# Mutating a minibinder against a Desantisbacteria nuclease-domain protein

The target is the Phage-Barnase-EndoU-ColicinE5/D-RelE like nuclease 2 domain-containing protein from Candidatus Desantisbacteria.

Target sequence, possibly a single domain of the protein: MENHLDIVYSINGIPIRLTRERWFHIIENHDDLAGYYEDVLSTIEEPDIIIPGYGGTLIAIKGMGTKHYLGVIYKEYPFKKDGFVLSAYFTSKIDRRKAIWPVKS

Starting minibinder, 76 residues: SRERRERARELRRRAEAKLEKHQRELAEEEDPEGRRAQELRDRIEYVRGIIEVIARAEQPNYPPRMSLELIGLGLQ

Predicted starting complex, target first:
């Protein structure tokens, strides 16, 4: 009953859902993300880069400091105008060569 | 490298356990056309993709460094 839902729009204009249940699962497995809920949402909305993930997912990445990046794994269904967050993590390493956004040419 | 293959095998066991968990949750889902079932199917597809990547990392002749750390972080 307390399953709150937030929606942010991706750079493709797709609504991406993050439920409270999903968020609690994420921080149970990534306790360093506690307190960064809004940063996860803003990373989807305003990433620095997007790279392809496994299984047709996307990873929005935002820099959080020197060698400190927030990655958010999400899925889009553009035809259904629907999407959701699968997971998130901090990392010190990213492969910018895989970026599919922003478009460089 | 033997250490890399051993870590890849450990990571695969974790991914397979997560896959089985999601498959059971999907089988128990009362509304197979609902959003929760859709999210479970997408998580299953994601984890299967990870398992395939890990399997390549277990091969001794497969080149380059795959970030097993990032794969582990993404297994949520």
């Amino acid at each position: 009953m307390e399953n709150h839902l937030d929606i942010v729009y991706s750079i493709n204009g797709i609504p991406i859902r993050l439920t409270r249940e999903r968020w609690f699962h994420i921080i149970e497995n990534h306790d360093d993300l506690a307190g960064y809920y809004e940063d996860v949402l803003s990373t989807i909305e305003e990433p620095d880069i997007i790279i392809p993930g496994y299984g047709g997912t996307l990873i929005a990445i935002k820099g959080m400091g020197t060698k400190h990046y927030l990655g958010v794994i999400y899925k889009e269904y553009p035809f259904k105008k629907d999407g959701f967050v699968l997971s998130a993590y901090f990392t010190s390493k990213i492969d910018r060569r895989k970026a599919i956004w922003p478009v460089k040419s | 490298s033997r250490e890399r293959r051993e870590r890849a095998r450990e990571l695969r066991r974790r991914a397979e356990a997560k896959l089985e968990k999601h498959q059971r949750e999907l089988a128990e889902e009362e509304d197979p056309e609902g959003r929760r079932a859709q999210e479970l199917r997408d998580r299953i597809e994601y984890v299967r993709g990870i398992i395939e990547v890990i399997a390549r990392a277990e091969q001794p002749n497969y080149p380059p460094r795959m970030s097993l750390e990032l794969i582990g972080l993404g297994l949520q």

Nothing here comes from a binding measurement; every structure and outcome is predicted.

## The contact faces of helices 2 and 3

The first variant carries R35→F and V53→E, both in binder helix 2. Compared with the starting design, which is the first incumbent, it is predicted to reduce affinity. Originally, binder R35 lies against target R17 despite their shared positive charge, and binder V53 rests on target Y54. The variant cannot be placed reliably on the target, so its new contacts are unknown, and neither mutation is kept.

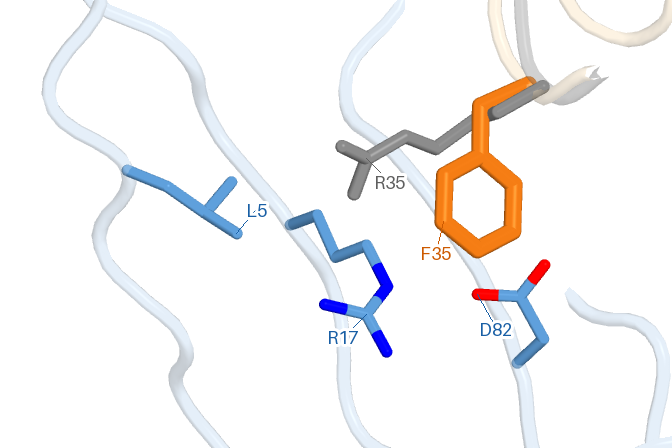
R35→F, with the variant overlaid on the earlier pose, showing the old side chain in gray, the new one in orange and target L5, R17 and D82 in blue. Each close-up shows one of several predicted models, with close polar atoms joined by dashes; the text follows the consensus of the predictions, so the two can differ.

The next variant pairs E45→D in helix 2 with L73→N in helix 3. The predicted consequence for complex formation is a large loss. In the incumbent, E45 forms a salt bridge with target K75, while L73 leans on target Y89. A shorter acid may fall short of the lysine, and a polar amide may suit the ring poorly, but no dependable pose emerges to check either idea.

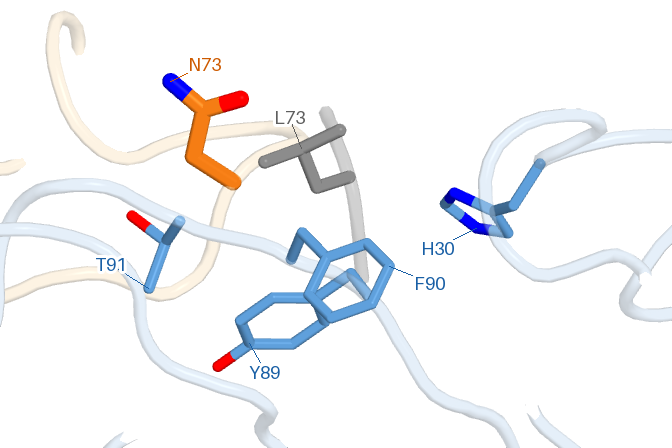
L73→N, overlaid on the earlier pose, with target H30, Y89, F90 and T91.

The computed effect of E39→Q with Y46→F on binding is strongly negative. Binder E39 normally touches target F84, and binder Y46 sits among target Y54, I73 and L86. These helix 2 mutations remove only a charge and a hydroxyl, yet the binder's placement becomes uncertain. The contacts do not explain so large a loss.

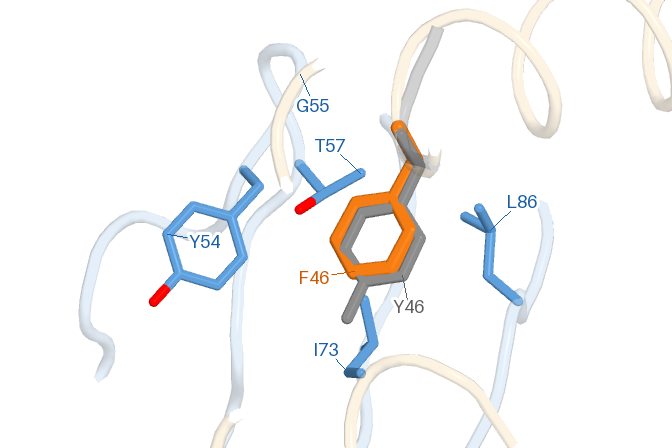
Y46→F, superimposed on the earlier pose, among target Y54, T57, I73 and L86.

## Helix 2 opposite target Y77, F84 and L86

Q38→F alone is predicted to reduce affinity sharply relative to the incumbent. The binder's glutamine lies against target Y77, whereas the phenylalanine variant has no trustworthy pose. A rigid ring may fit less well here than a flexible, polar side chain, even with an aromatic neighbor. Q38 stays.

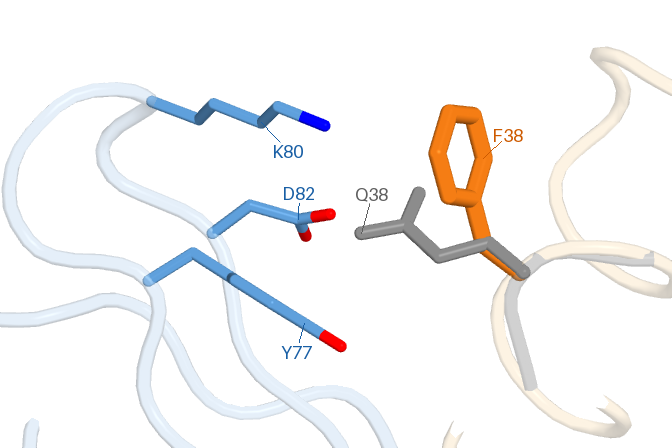
Q38→F, overlaid on the earlier pose, near target Y77, K80 and D82.

For E39→S with R43→I, the modelled consequence for complex formation is a loss. Binder R43 contacts target L86 but also approaches the positive charge of target R22. Isoleucine removes that possible repulsion, yet both replacements are shorter and may give up contact with target F84 and L86. Without a settled pose, this remains conjecture.

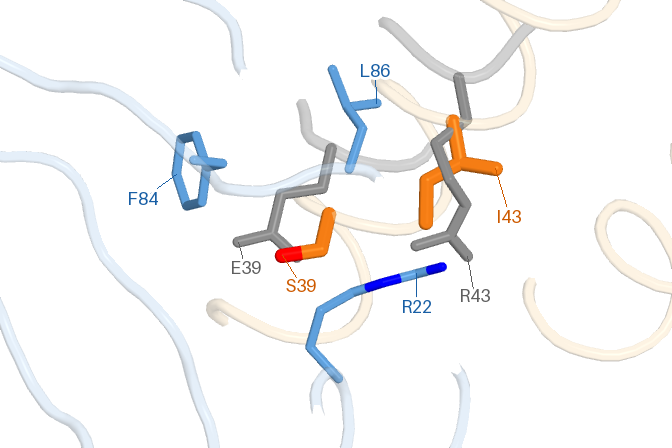
R43→I and E39→S beside target R22, F84 and L86.

Another variant combines E39→S and R43→I with Y46→F and E58→D. Their predicted effect on binding is strongly negative. Binder E58 has no persistent target contact, but the other helix 2 positions together cover target Y54, I73, F84 and L86. Altering so much of that face may unseat the helix, although the unreliable pose leaves the cause open.

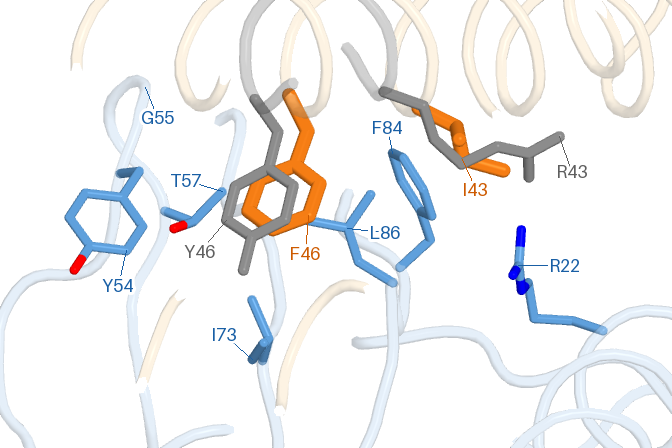
Y46→F and R43→I with target R22, Y54, I73, F84 and L86.

Together, R43→D, E45→Q, I50→D and Q76→T are predicted to reduce affinity greatly. In the incumbent, I50 rests on target Y54, and the terminal Q76 meets target N29 and H30. The variant cannot be confidently positioned. Plausible costs include burying an aspartate against the tyrosine and neutralizing the partner of target K75. The starting design remains the incumbent.

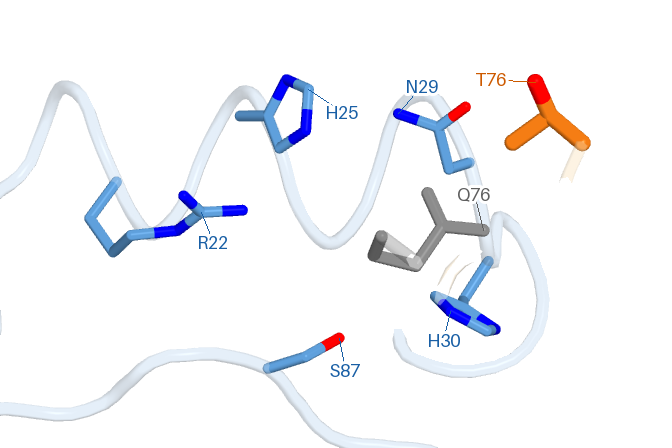
Q76→T, superimposed on the earlier pose, near target H25, N29, H30 and S87.

## The surface around target R17

For R35→Y alone, the predicted consequence for complex formation is a gain. The old arginine sits against target R17, while the tyrosine lies on target L5. The binder shifts, so that its R36 forms a salt bridge with target E21, and its D42 trades target K75 for R17, though it also nears the acidic target D82. Some packing on target F84 and L86 is lost. Relief of repulsion between the arginines may help in this pose, but cannot be separated from the rearrangement. This variant becomes the incumbent.

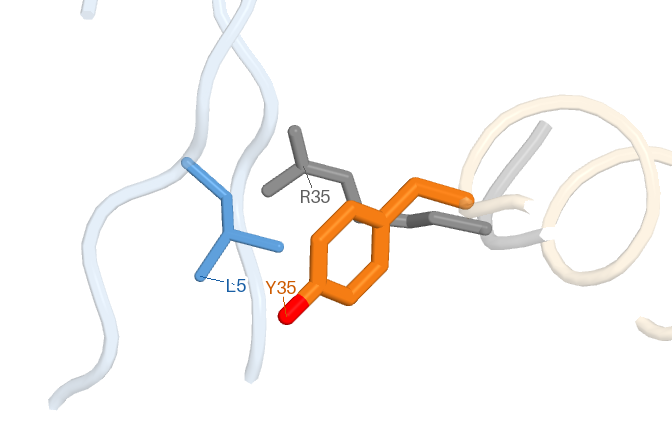
R35→Y beside target L5, with the old binder overlaid on the new pose.

The computed effect of E39→L, D42→Q, R43→W and L73→S on binding is strongly negative. In the new incumbent, E39 hydrogen-bonds to target T19, D42 pairs with target R17, and L73 contacts target H30 and Y89. Leucine has no polar side-chain group, glutamine has no charge, and serine offers little packing surface. Any of these could matter, but no reliable pose distinguishes them.

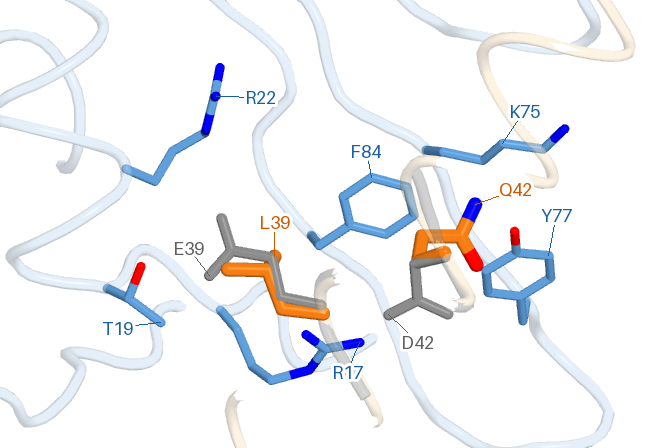
D42→Q and E39→L, overlaid on the earlier pose, with target R17, T19, Y77 and F84.

## Toward target Y54, Y89 and T91

L70→F with L73→F, both in helix 3, is predicted to lower affinity far below the incumbent's. Binder L70 fits against target Y54, I59 and Y89, and binder L73 against target H30 and Y89. The replacements are still hydrophobic, so size or shape is the likelier difficulty, though their placement is uncertain. Both leucines stay.

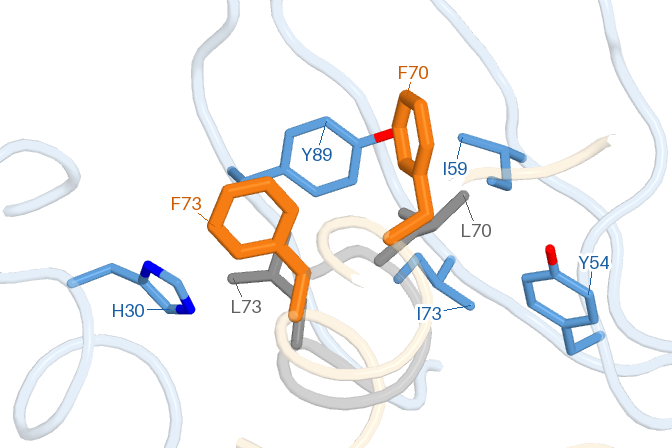
L70→F and L73→F among target H30, Y54, I59, I73 and Y89.

For R36→A with V53→D, the modelled consequence for complex formation is a gain. Alanine gives up the salt bridge to target E21. Where valine only grazes target Y54, aspartate both lies against it and hydrogen-bonds to it, as a carboxylate can with a tyrosine hydroxyl.

The binder moves again. Its Q38 gains a hydrogen bond to target Y77 and its R43 one to the backbone of target L86, while its Y35 leaves target L5 and its D42 leaves target R17 and D82. The new polar contacts may outweigh the losses, but neither mutation is tested alone. Both are carried forward.

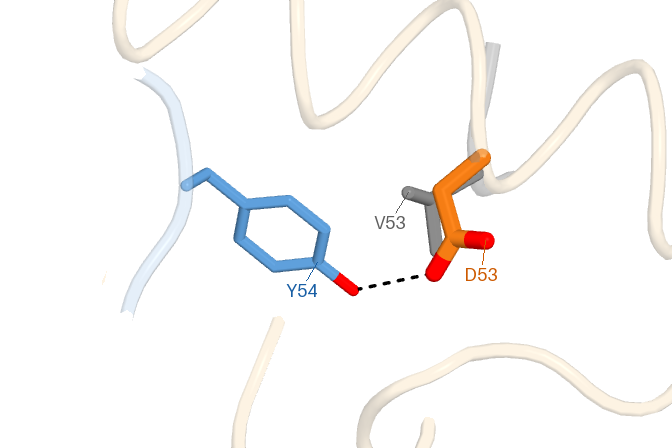
V53→D beside target Y54, with the old binder superimposed on the new pose.

The predicted effect of D42→S with L70→D on binding is positive. Serine retains the hydrogen bond to target Y77 and now touches target F84. At binder position 70, packing against target Y89 and T91 gives way to a hydrogen bond with T91, suggesting that this edge accepts a polar partner. Elsewhere, binder E39 switches its salt bridge from target R22 to R17, and binder M66 gains a backbone hydrogen bond with target Y54. Both mutations enter the incumbent.

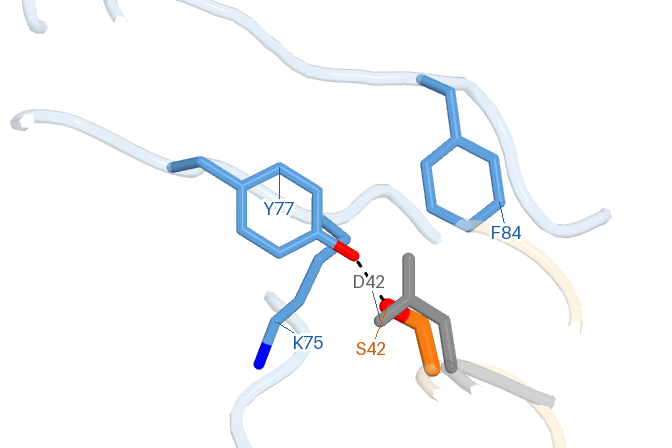
D42→S with target K75, Y77 and F84.

## The loop before helix 3 and the target's hydrophobic patches

R24→E, Y46→F, M66→Y and D70→E together are predicted to reduce affinity sharply. Binder position 24, in helix 1, makes no lasting target contact either way, and F46 keeps the tyrosine's neighbors. In the loop, Y66 reaches target K98 and the backbone of target P52, but loses methionine's contact with target I59 and its backbone hydrogen bond with target Y54. Binder E70 abandons target T91 for a salt bridge with K98. These exchanges may be unfavorable, and the variant is discarded.

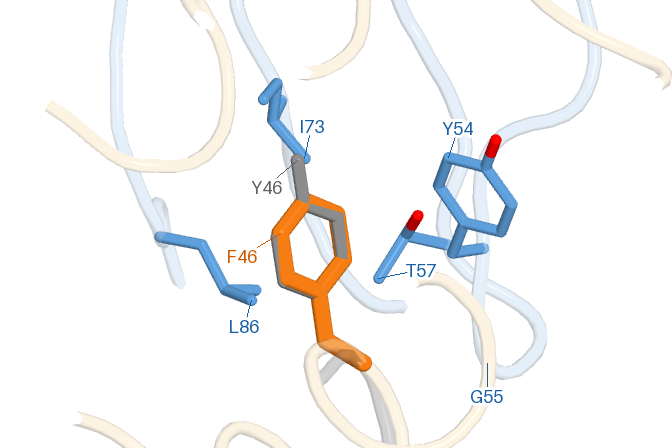
Y46→F among target Y54, G55, T57, I73 and L86.

For G74→F alone, in helix 3, the computed consequence for complex formation is a loss. Glycine scarcely reaches target I73 and Y89, whereas phenylalanine contacts both, along with target Y54 and I59. However, binder R65 leaves target Y54, and binder M66 loses its backbone hydrogen bond there and its contact with target I59. The ring appears to fill space at the expense of the existing loop.

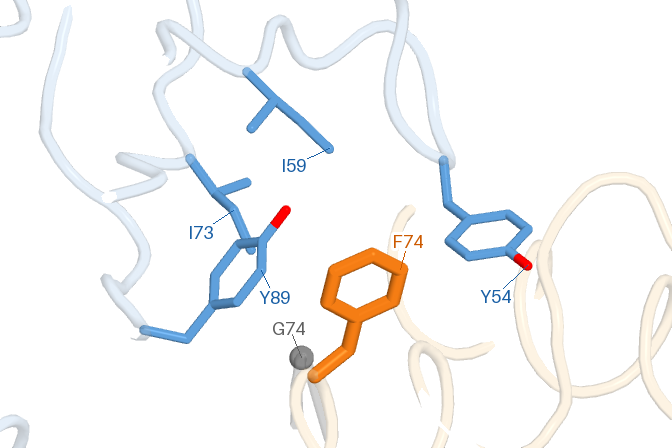
G74→F with target Y54, I59, I73 and Y89.

The predicted effect of E39→F with Q76→L on binding is negative. Phenylalanine lies against target R22, F84 and L86 but forfeits the salt bridge to target R17. The terminal leucine only brushes target N29 and H30, against which glutamine rests, and the binder shifts. Added hydrophobic surface apparently fails to compensate for the polar side chains, so the incumbent stands.

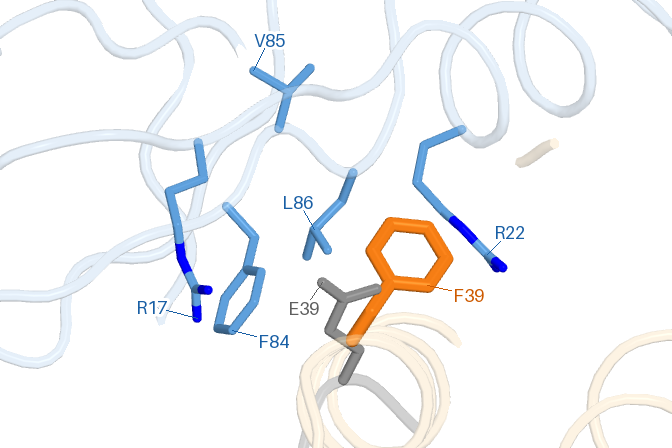
E39→F near target R17, R22, F84 and L86.

Y35→R, Y46→F, M66→F and G74→F, compared with the incumbent, are predicted to enhance affinity. The restored R35 is again close to target R17 but now forms a salt bridge with target D82, which may offset the repulsion. Binder F46 keeps the tyrosine's contacts with target Y54, T57, I73 and L86. Binder F66 loses methionine's backbone hydrogen bond but spreads across target I51, G53, Y54 and I59, while binder F74 covers target Y54, I59, I73 and Y89.

Binder R65 also gains a hydrogen bond to the backbone of target P52, although binder E45 loses its salt bridge to target K75. Since G74→F alone is unfavorable, its value probably depends on its companions, perhaps because F66 lets the loop settle beside it. No variant isolates that pairing. All four mutations are kept.

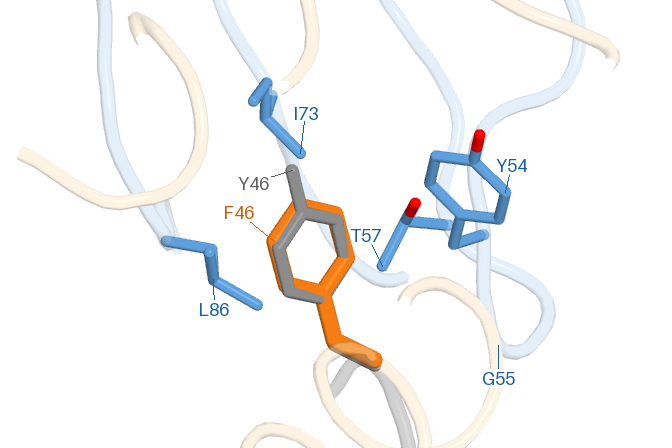
Y46→F surrounded by target Y54, T57, I73 and L86.

## The assembled interface

This last variant is the best overall, and its predicted binding is far better than the starting design's. It carries R36→A, D42→S, Y46→F, V53→D, M66→F, L70→D and G74→F, and its interface is modelled with confidence.

Final sequence: SRERRERARELRRRAEAKLEKHQRELAEEEDPEGRAAQELRSRIEFVRGIIEDIARAEQPNYPPRFSLEDIGLFLQ

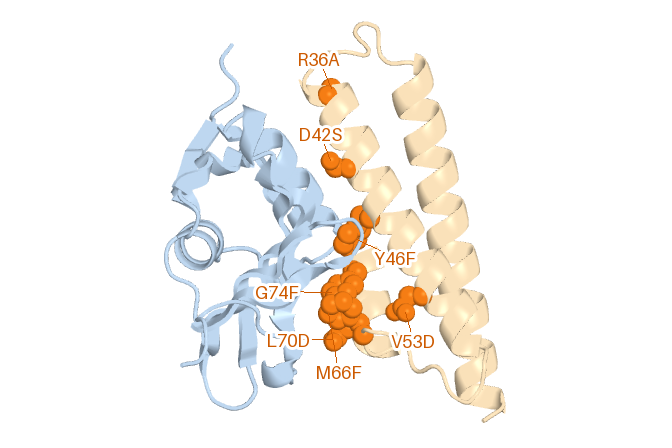
The final complex, with the target in pale blue, the binder in pale orange and side chains that differ from the start as orange spheres.

The predictions favor a binder that surrounds target Y54 and covers nearby target I59, I73, L86 and Y89 with hydrophobic side chains. Binder F46, F66 and F74 supply rings, supported by the aliphatic I50, I71 and L73. The phenylalanines are favored in combination, since F46 and F74 also appear in poorer variants.

Around this core, the predictions favor polar side chains with specific partners. Binder D53 hydrogen-bonds to target Y54, D70 to target T91, S42 to target Y77, Q38 to target K80, R43 to the backbone of target L86, and Q76 to target H30. Binder R35 and E69 add salt bridges to target D82 and K93, respectively.

The clearest changes to avoid are phenylalanine at binder position 38 and phenylalanine at 74 without accompanying mutations. Every variant that replaces binder E39, R43, L73 or Q76 is also predicted to bind less well, although none of those mutations is tested alone. Throughout, the predictions favor extra bulk only when the rest of the interface can accommodate it.